Antibody swaps against a TlpA family protein disulfide reductase: an annotated walk-through

The target is a TlpA family protein disulfide reductase from Ottowia sp., possibly a single domain of it.

Target sequence: MLPSLSFSQHDIKTWRQSSSMPPLKATDLNGREWNLADLKGQSVLLNFWATWCAPCKEEMPTLQTLHELGEADLVLLTVNVRESMPHVQRYARSTGLTLPILPDPKGVIAKAWGIVVYPSTLLIDTTGTPRQIVTGAVDWSGSEALGWLRALRQPAR

Starting antibody Fv, VH and VL, each numbered sequentially: VH: QVQLQQPGAELVKPGASVKLSCKASGYTFTDYFMHWVKQRPGRGLEWIGRIYPKLDYTAYNEKFKSKATLTVDKPSSTAYMALSSLTSADSAVYYCARQSPLLGGLLDYWGQGTTLTVSS VL: QAVVTQESALTTSPGETVTLTCRSSTGADLAGVDVNWVQEKPDHLFTGLIGGTSNRLPGVPARFSGSLIGDKAALTITGGQTEDEAIYFCALRIPPYQVFGGGTKLTVL

A model of the two together, with the target as the first chain:
């Protein structure tokens, strides 16, 4: 049975890493500098994607919608992996994306975070601790996803 | 095939309330912001507010916060705007308009507008 | 409050190129601001044209283009046609707001 009412399948797991959390400091396509360490007090959605990735493109409009909803105490960051800055700039202009896009043309950020499947999305709580990783496409503007994001403001269980 | 269907006219008395409707078809209603816009002669277009039907999440122009209330009925794919305590200043054409999730938030498809006349 | 300013009226002829402009009354830079354009034809018939400053909505004729020129946004109609006679509104999108200009009445004679 191939349902026509939902996105491609996704999986959500507790994020686990044997070493300390990697730093993230990068400049987005609009010249704004981001440092994950400065975002404590806010939840962070950290998404890894590429323009060749069909399920990434499937979910991207829902990430843009989430950005425009203006959910309180939420920062949305996307990392474009292993593509040139001019290419991703053209893609963002042609689609009208205005959410933050951090170029990662050499894949250094993706490697540091252990990302091997696209799309992958980290759900980072208000203490700066990644709680969960989601692989595969999600409707980020839906009630299920907002439930996950709002739970990040509560203490870890 | 995207269509936003609005009644052509409403006539109401000062002090009353009215609920304007906007029936959507040709797309997945819950996936798109719906905006409401006021047009009076010589005053251009004024943005009233918007609602995201999937979540009932609203935002309003401060000027209209005490005047307008936006709701949806998801099963009928219908957006509503209630206007309260009507005065002659509320006489206008009111549009619903859908926001593209891309294209810089363009209001891509519009209803034909409802002409509201507030007359004593 | 920022006011969005457009020409009140412009006249052109079939086959000519005409440019409509849109700016903030404060003169603020529009780089990084999405500027959207919509068309109103008679009997309150609104349609979207250009979103994100320069991106045509699918189905909009290629003669319509959007750009930035200095501190203004511009809608250019290259080789205008009689059916292009309409009122054109720009809007600055400052989420969640759509801040509309006063509209430009384009006459094609």

The structures and the binding outcomes below were all computed, not measured; they are plausible, but they remain predictions.

1. The first mutant carried VH L102F, a swap in CDR-H3 that was predicted not to matter for binding. In the starting design, Leu102 packed against the target's Pro61. Phe102 kept that contact and also reached target Thr95 and Leu97, while VH Lys54 gained a hydrogen bond to target Ser141. One nonpolar side chain had replaced another, which may be why the wider contact changed so little. The starting design stayed the baseline.

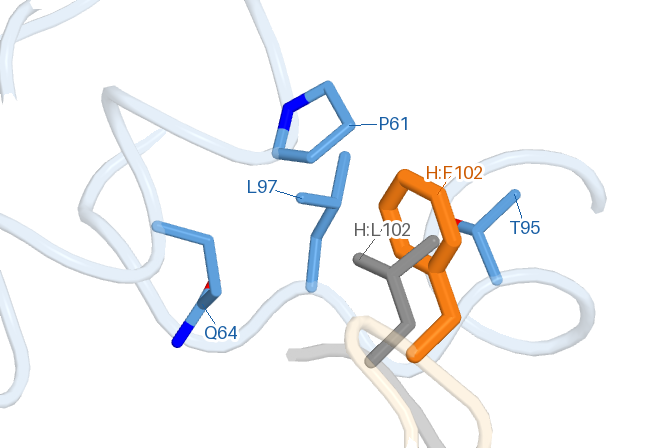
VH L102F near target residues Pro61, Gln64, Thr95 and Leu97, with the old side chain in gray, the new one in orange and the target's residues in blue. Dashes in these pictures mark polar contacts in a single prediction; the text goes by what most predictions agree on, which may be fewer bonds.

2. Next came VL R93K, in CDR-L3. In this mutant, recognition of the target was predicted to be better. Arg93 had formed a salt bridge with the target's Glu68, and Lys93 formed one too, so the positive charge facing that acid was preserved. Elsewhere, VH Leu102 gained packing against target Gln64, and VH Arg50 lost its hydrogen bond to the backbone of Glu68. These mixed changes do not explain the gain. R93K was carried forward into the new baseline.

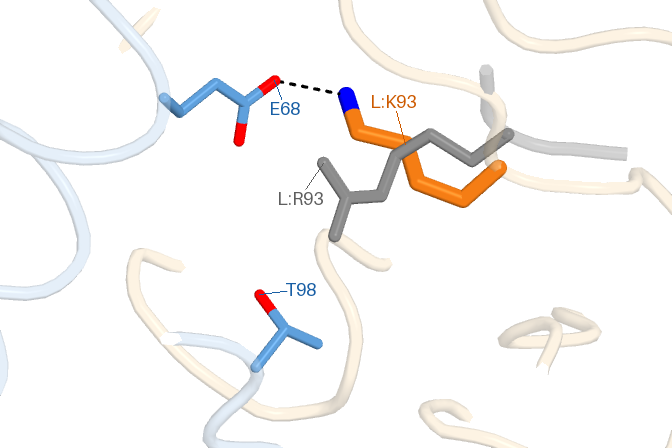
VL R93K beside target residues Glu68 and Thr98.

3. VH L102F was then tried again, now on the baseline containing VL Lys93. Binding was expected to stay level with that baseline. Leu102 had been resting against target Pro61, Gln64 and Leu97; Phe102 kept Pro61 and Leu97 but exchanged Gln64 for Thr95. One modest nonpolar patch had been traded for another, a plausible reason for the flat result. The swap was not kept, and the baseline still had Leu102.

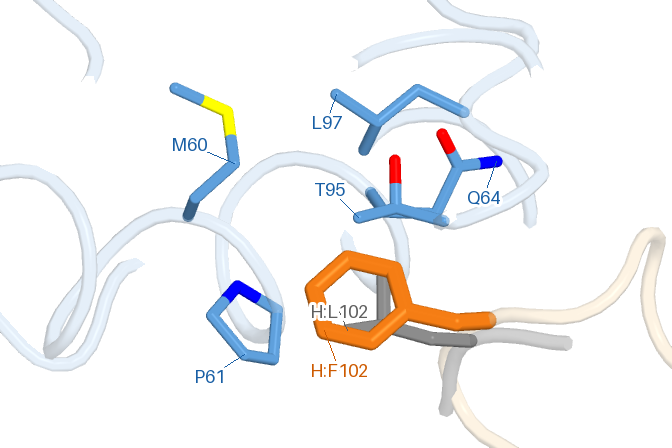
VH L102F on the updated baseline, with target residues Met60, Pro61, Gln64, Thr95 and Leu97.

4. The next mutant combined VH L102F with VL Q98W, in CDR-L3, and was predicted to be an improvement on the baseline. Phe102 now packed only against target Pro61, and neither Gln98 nor Trp98 held a steady contact with the target. VH Arg50 gained hydrogen bonds to the backbones of target Glu68 and Leu69, and VH Lys54 gained one to Ser141. In exchange, VH Leu55 lost its packing on Leu146 and VH Tyr57 its hydrogen bond to Arg150. L102F alone had just left this baseline level, so the gain needed Q98W or the pair; any help from Trp98 would have to be indirect. Both swaps were carried forward.

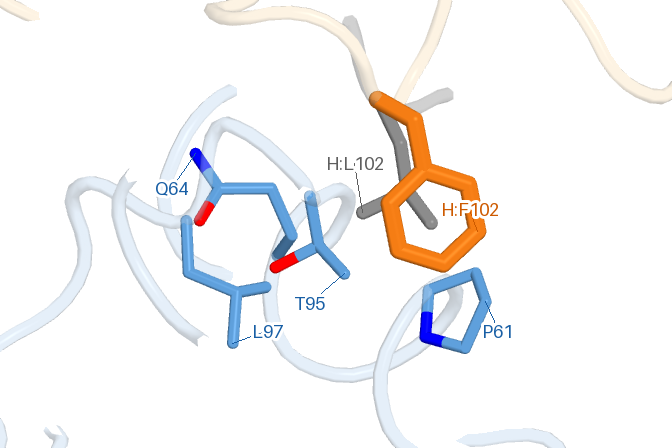
VH L102F, from the mutant that also carried VL Q98W, near target residues Pro61, Gln64, Thr95 and Leu97.

5. With VL S54D, in CDR-L2, the binder was predicted to attach to the target with equal firmness. Ser54 had made only slight contact with the target's Arg93, whereas Asp54 formed a salt bridge with it. Opposite charges explain the new contact, but not why it brought no predicted benefit; the cost of pulling both charges out of water may have cancelled it. The baseline kept Ser54.

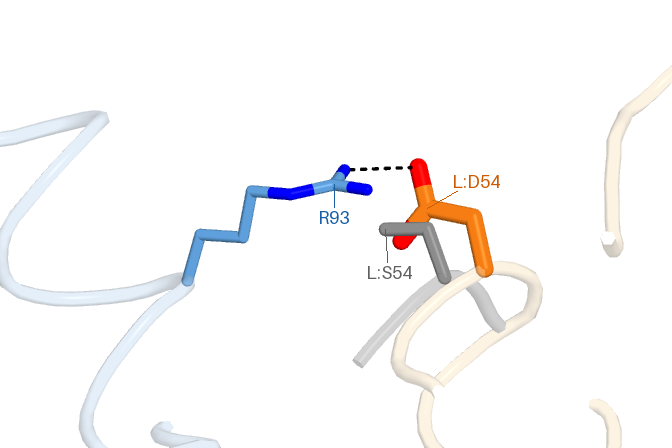
VL S54D facing target residue Arg93.

6. After VH Y57F, in CDR-H2, the binder was predicted to bind more loosely. Tyr57 had packed against target Leu69 and Leu146 and formed a hydrogen bond with Glu71. Phe57 kept only the Leu69 packing. Without a hydroxyl it could not make the Glu71 bond, which may be part of the cost. That loss did not come alone, though: VH Arg50 also lost its bond to the backbone of Glu68, and VH Leu55 its packing on Gly142. Tyr57 stayed in the baseline.

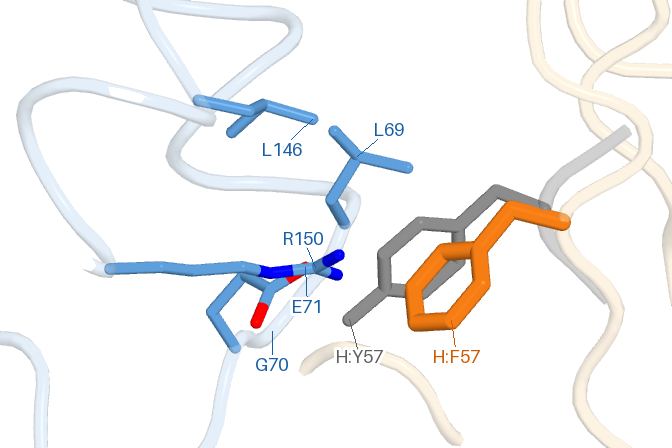
VH Y57F among target residues Leu69, Gly70, Glu71, Leu146 and Arg150.

7. VH R50N, in CDR-H2, was paired with VL P96K, in CDR-L3, and the pair was predicted to hurt binding. Arg50 had formed hydrogen bonds to the backbones of target Glu68 and Leu69; Asn50 held no steady contact, perhaps because its side chain is shorter. Lys96 still packed against target Gly70, as Pro96 had. The binder also shifted on the target, gaining contacts to Gln64 and Gly96 through CDR-H3 but losing VH Phe33 on Thr65, VH Tyr57 on Leu146 and VL Lys93's packing on Glu68. The two swaps were not separated, so the blame cannot be assigned. Neither was kept.

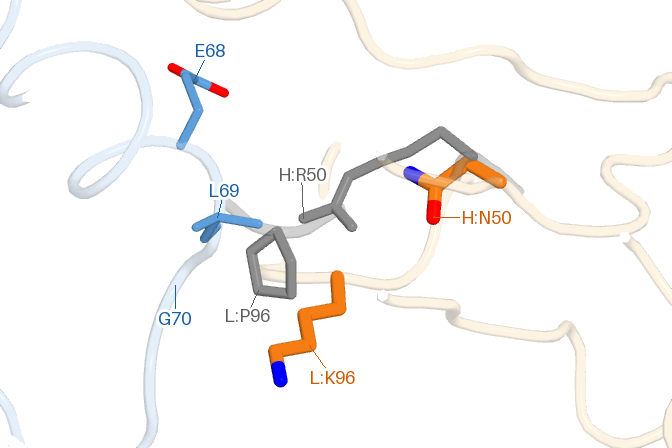
VH R50N and VL P96K near target residues Glu68, Leu69 and Gly70.

8. VH F102Q returned to CDR-H3, and in this mutant recognition of the target was predicted to be intact. Phe102 had packed against target Pro61; Gln102 made only a slight contact with Thr95. A polar side chain had replaced an aromatic one without predicted harm, which suggests that the packing on Pro61 contributed little in this baseline. Phe102 was nevertheless retained.

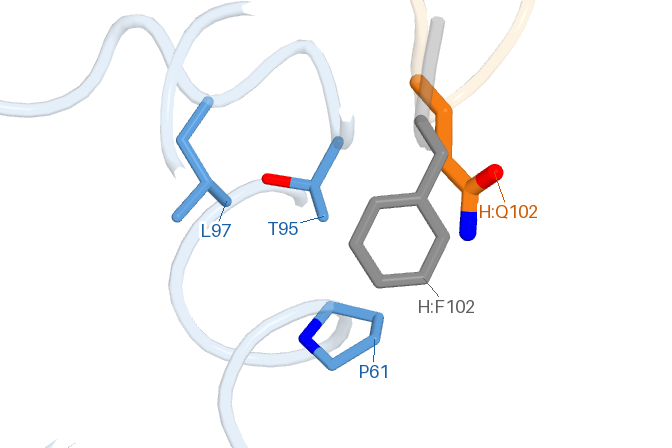
VH F102Q near target residues Pro61, Thr95 and Leu97.

9. VH Y57N was combined with VL D34G, in CDR-L1, and binding was expected to stay level with the baseline. Asn57 kept the packing on target Leu69 but lost the contacts with Leu146 and Glu71, much as Phe57 had. Asp34 had packed against target Thr98 while sitting close to the like-charged Glu68; Gly34 only grazed Thr98. Removing that negative charge may have offset losses at position 57, but the pair leaves this open. VH Leu55 gained packing on Leu146, while VH Arg50 and Lys54 lost hydrogen bonds to Glu68's backbone and to Ser141. The baseline did not change.

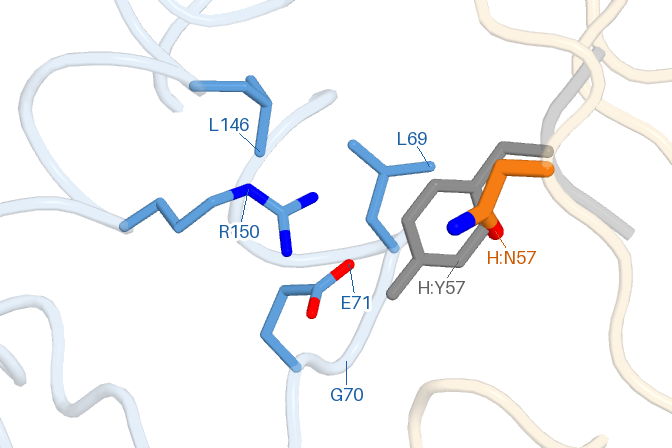
VH Y57N, from the mutant that also carried VL D34G, with target residues Leu69, Gly70, Glu71, Leu146 and Arg150.

10. VL A31P, in CDR-L1, was predicted to be an improvement on the baseline. Ala31 had made only a slight contact with target Asn30, and Pro31 made no steady one, so any benefit was probably indirect. Elsewhere, VH Arg50 gained a salt bridge with target Glu68, VH Pro101 a hydrogen bond from its backbone to Gln64, and VH Phe102 packing on Gln64. VL Asp34 no longer sat close to Glu68, and this easing of like charges may have helped. VL Pro95 lost its packing on His67 and Glu68. A31P joined the baseline.

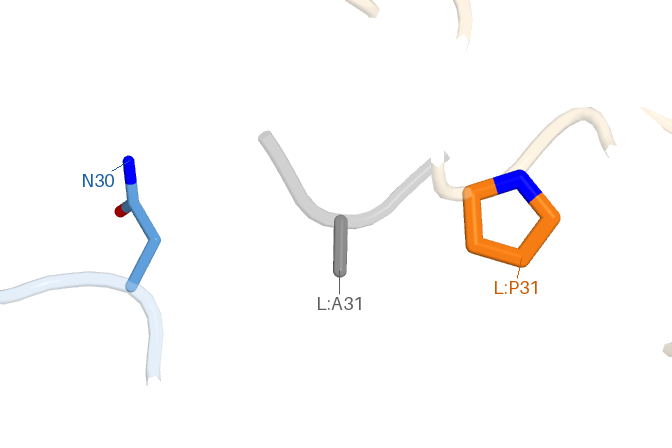
VL A31P near target residue Asn30.

11. Carrying VH P101R, in CDR-H3, the binder was predicted to attach to the target far less firmly. Pro101 had packed against target Thr65 and bonded through its backbone to Gln64. Arg101 made only slight contacts with Pro61, Thr62 and Thr65, and the binder shifted. VH Arg50 lost its salt bridge with Glu68, VH Lys54 its bond to Ser141 and VH Phe102 its packing on Gln64, while VL Asp34 came back near Glu68. New contacts from VH Leu55 to Leu146 and between the backbones of VH Gly104 and Gly96 did not make up for this. The long, charged side chain was probably too large for the spot. Pro101 stayed.

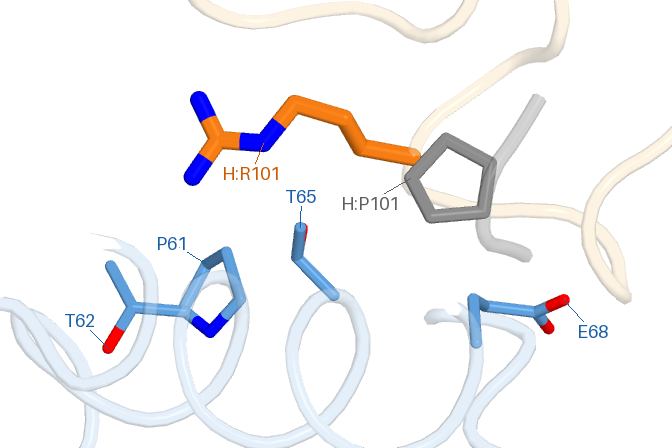
VH P101R near target residues Pro61, Thr62, Thr65 and Glu68.

12. After VH Y52D/G105T, in CDR-H2 and CDR-H3, the binder was predicted to bind much more loosely. Tyr52 had packed against target Thr65, Leu69 and Ser141 and formed a hydrogen bond with Ser141; Gly105 had only skimmed Glu68. The mutant's placement on the target could not be predicted reliably, so its new contacts cannot be read. Aspartate lacks tyrosine's aromatic ring and adds a charge, which may have contributed, but G105T was never tested apart. Neither swap was kept.

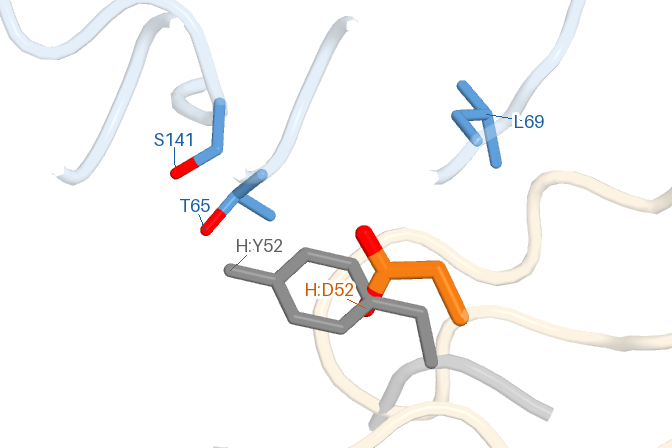
VH Y52D, from the mutant that also carried VH G105T, near target residues Thr65, Leu69 and Ser141.

13. VH Y52T tested that CDR-H2 position alone, and the swap was predicted to hurt binding badly. Thr52 kept only a slight contact with target Leu69, losing the rest of Tyr52's packing and its bond to Ser141. The binder shifted, and VH Arg50's salt bridge with Glu68, VH Lys54's bond to Ser141 and VH Leu55's packing on Gly142 all disappeared. VH Tyr57 gained a bond to Arg150 and VH Gly104 a backbone pairing with Gly96, while VL Asp34 moved back near Glu68. Threonine has a hydroxyl but no ring, so the ring's size was probably important. Tyr52 was retained.

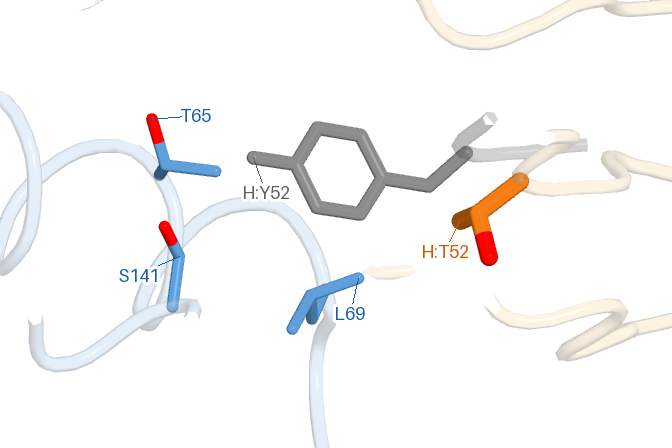
VH Y52T near target residues Thr65, Leu69 and Ser141.

14. In the VH Q99L mutant, a CDR-H3 swap, recognition of the target was predicted to be far poorer. Gln99 had both packed against target Glu68 and formed a hydrogen bond with it. Leu99 kept the packing, but its nonpolar side chain could not form the bond, a likely contributor to the drop. VH Arg50 also lost its salt bridge and backbone bond to Glu68. New CDR-H3 contacts with Gln64 and Thr98 did not compensate. The baseline kept Gln99.

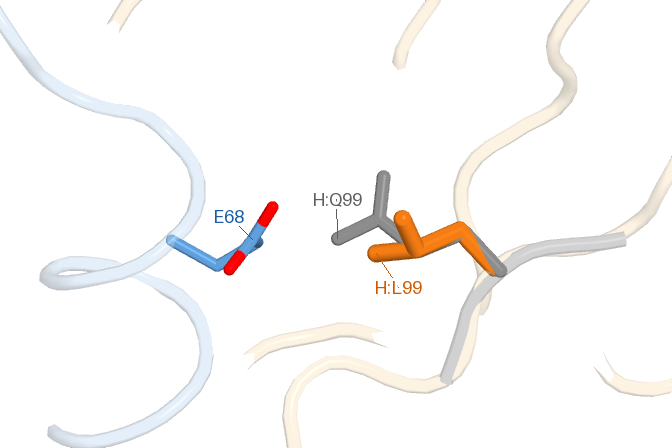
VH Q99L facing target residue Glu68.

15. With VH Y52S/L55H, both in CDR-H2, binding was expected to decrease greatly relative to the baseline. Tyr52 had made the contacts described above, and Leu55 had packed against target Gly142 and Ser143. Again no reliable placement emerged, so the new side chains' contacts are unknown. Serine, like threonine, is small and lacks the ring, which fits the earlier loss at position 52; the share due to L55H is unresolved. Both swaps were dropped.

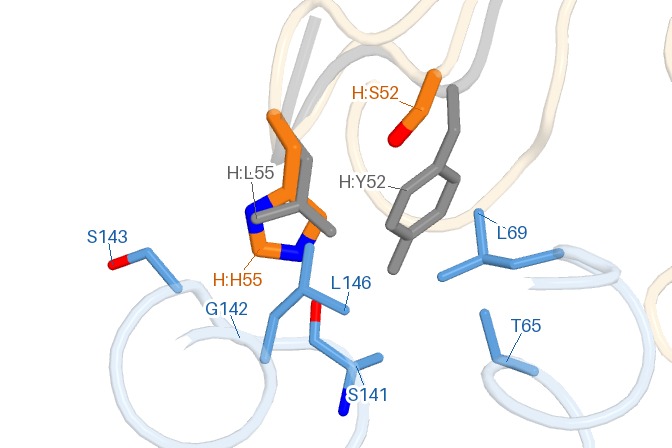
VH Y52S and L55H, with the mutant laid onto the earlier design's pose, near target residues Thr65, Leu69, Ser141, Gly142, Ser143 and Leu146.

16. VH K54G/P101G, in CDR-H2 and CDR-H3, was predicted to be a large regression from the baseline. Lys54 had formed a salt bridge with target Asp139 and a hydrogen bond with Ser141; Pro101 had packed on Thr65 and bonded through its backbone to Gln64. Neither glycine held a steady contact. The binder shifted, and VH Arg50 lost its salt bridge with Glu68 and VH Tyr52 its contacts with Ser141. Glycine offers no charge to meet Asp139, a probable part of the loss, but the two swaps were not separated. The baseline was unchanged.

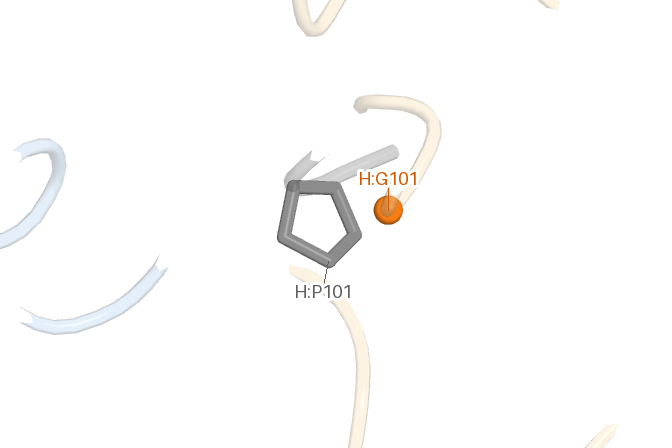
VH P101G, from the mutant that also carried VH K54G, with the old binder laid onto the new pose and no target residue close enough to be drawn.

The overall best design was therefore the baseline set by VL A31P. It carried VH L102F with VL R93K, Q98W and A31P, and was predicted to bind far better than the starting antibody.

Final design, VH and VL: VH: QVQLQQPGAELVKPGASVKLSCKASGYTFTDYFMHWVKQRPGRGLEWIGRIYPKLDYTAYNEKFKSKATLTVDKPSSTAYMALSSLTSADSAVYYCARQSPFLGGLLDYWGQGTTLTVSS VL: QAVVTQESALTTSPGETVTLTCRSSTGADLPGVDVNWVQEKPDHLFTGLIGGTSNRLPGVPARFSGSLIGDKAALTITGGQTEDEAIYFCALKIPPYWVFGGGTKLTVL

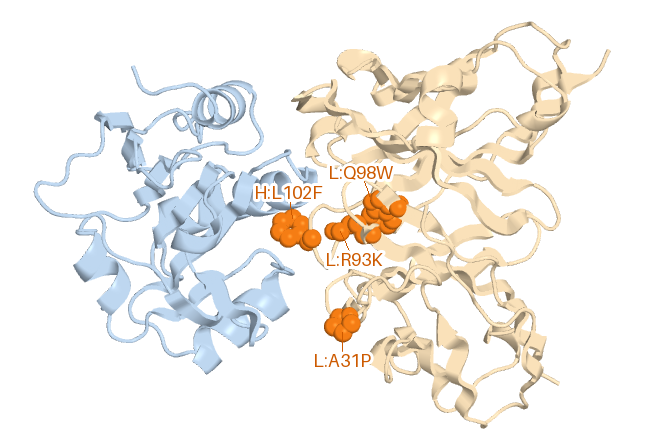
The whole final complex, with the target in pale blue, the binder in pale orange and the side chains that differ from the start as orange spheres.

What this target wants from a binder, as far as the predictions show, is a well-placed heavy chain supported by a positive charge from the light chain. They favor keeping a large aromatic at VH 52, where tyrosine meets target Thr65, Leu69 and Ser141; every smaller replacement there came with a large predicted loss. They favor a polar side chain at VH 99 that can bond with Glu68, and a compact proline at VH 101, since arginine was poorly tolerated and glycine fared badly alongside K54G.

Positive charge suits the acidic spots: lysine at VL 93 and arginine at VH 50 face Glu68, and lysine at VH 54 faces Asp139. The evidence for VH 50 and 54 comes only from paired swaps. Leucine at VH 55 and phenylalanine at VH 33 add nonpolar packing, though 55 was tested only in a pair and 33 not at all. VH 57 is less settled: phenylalanine was worse, yet asparagine with VL D34G was level. VH 102 is tolerant, accepting leucine, phenylalanine or glutamine.

The predictions advise against shrinking Tyr52, removing the polar group at VH 99 or placing a bulky charge at VH 101. A negative charge near Glu68 also looks unwelcome, though no swap tested that alone. A new salt bridge is no guarantee of gain, as VL S54D showed, and swaps without steady target contact, such as VL A31P, can still be predicted to help.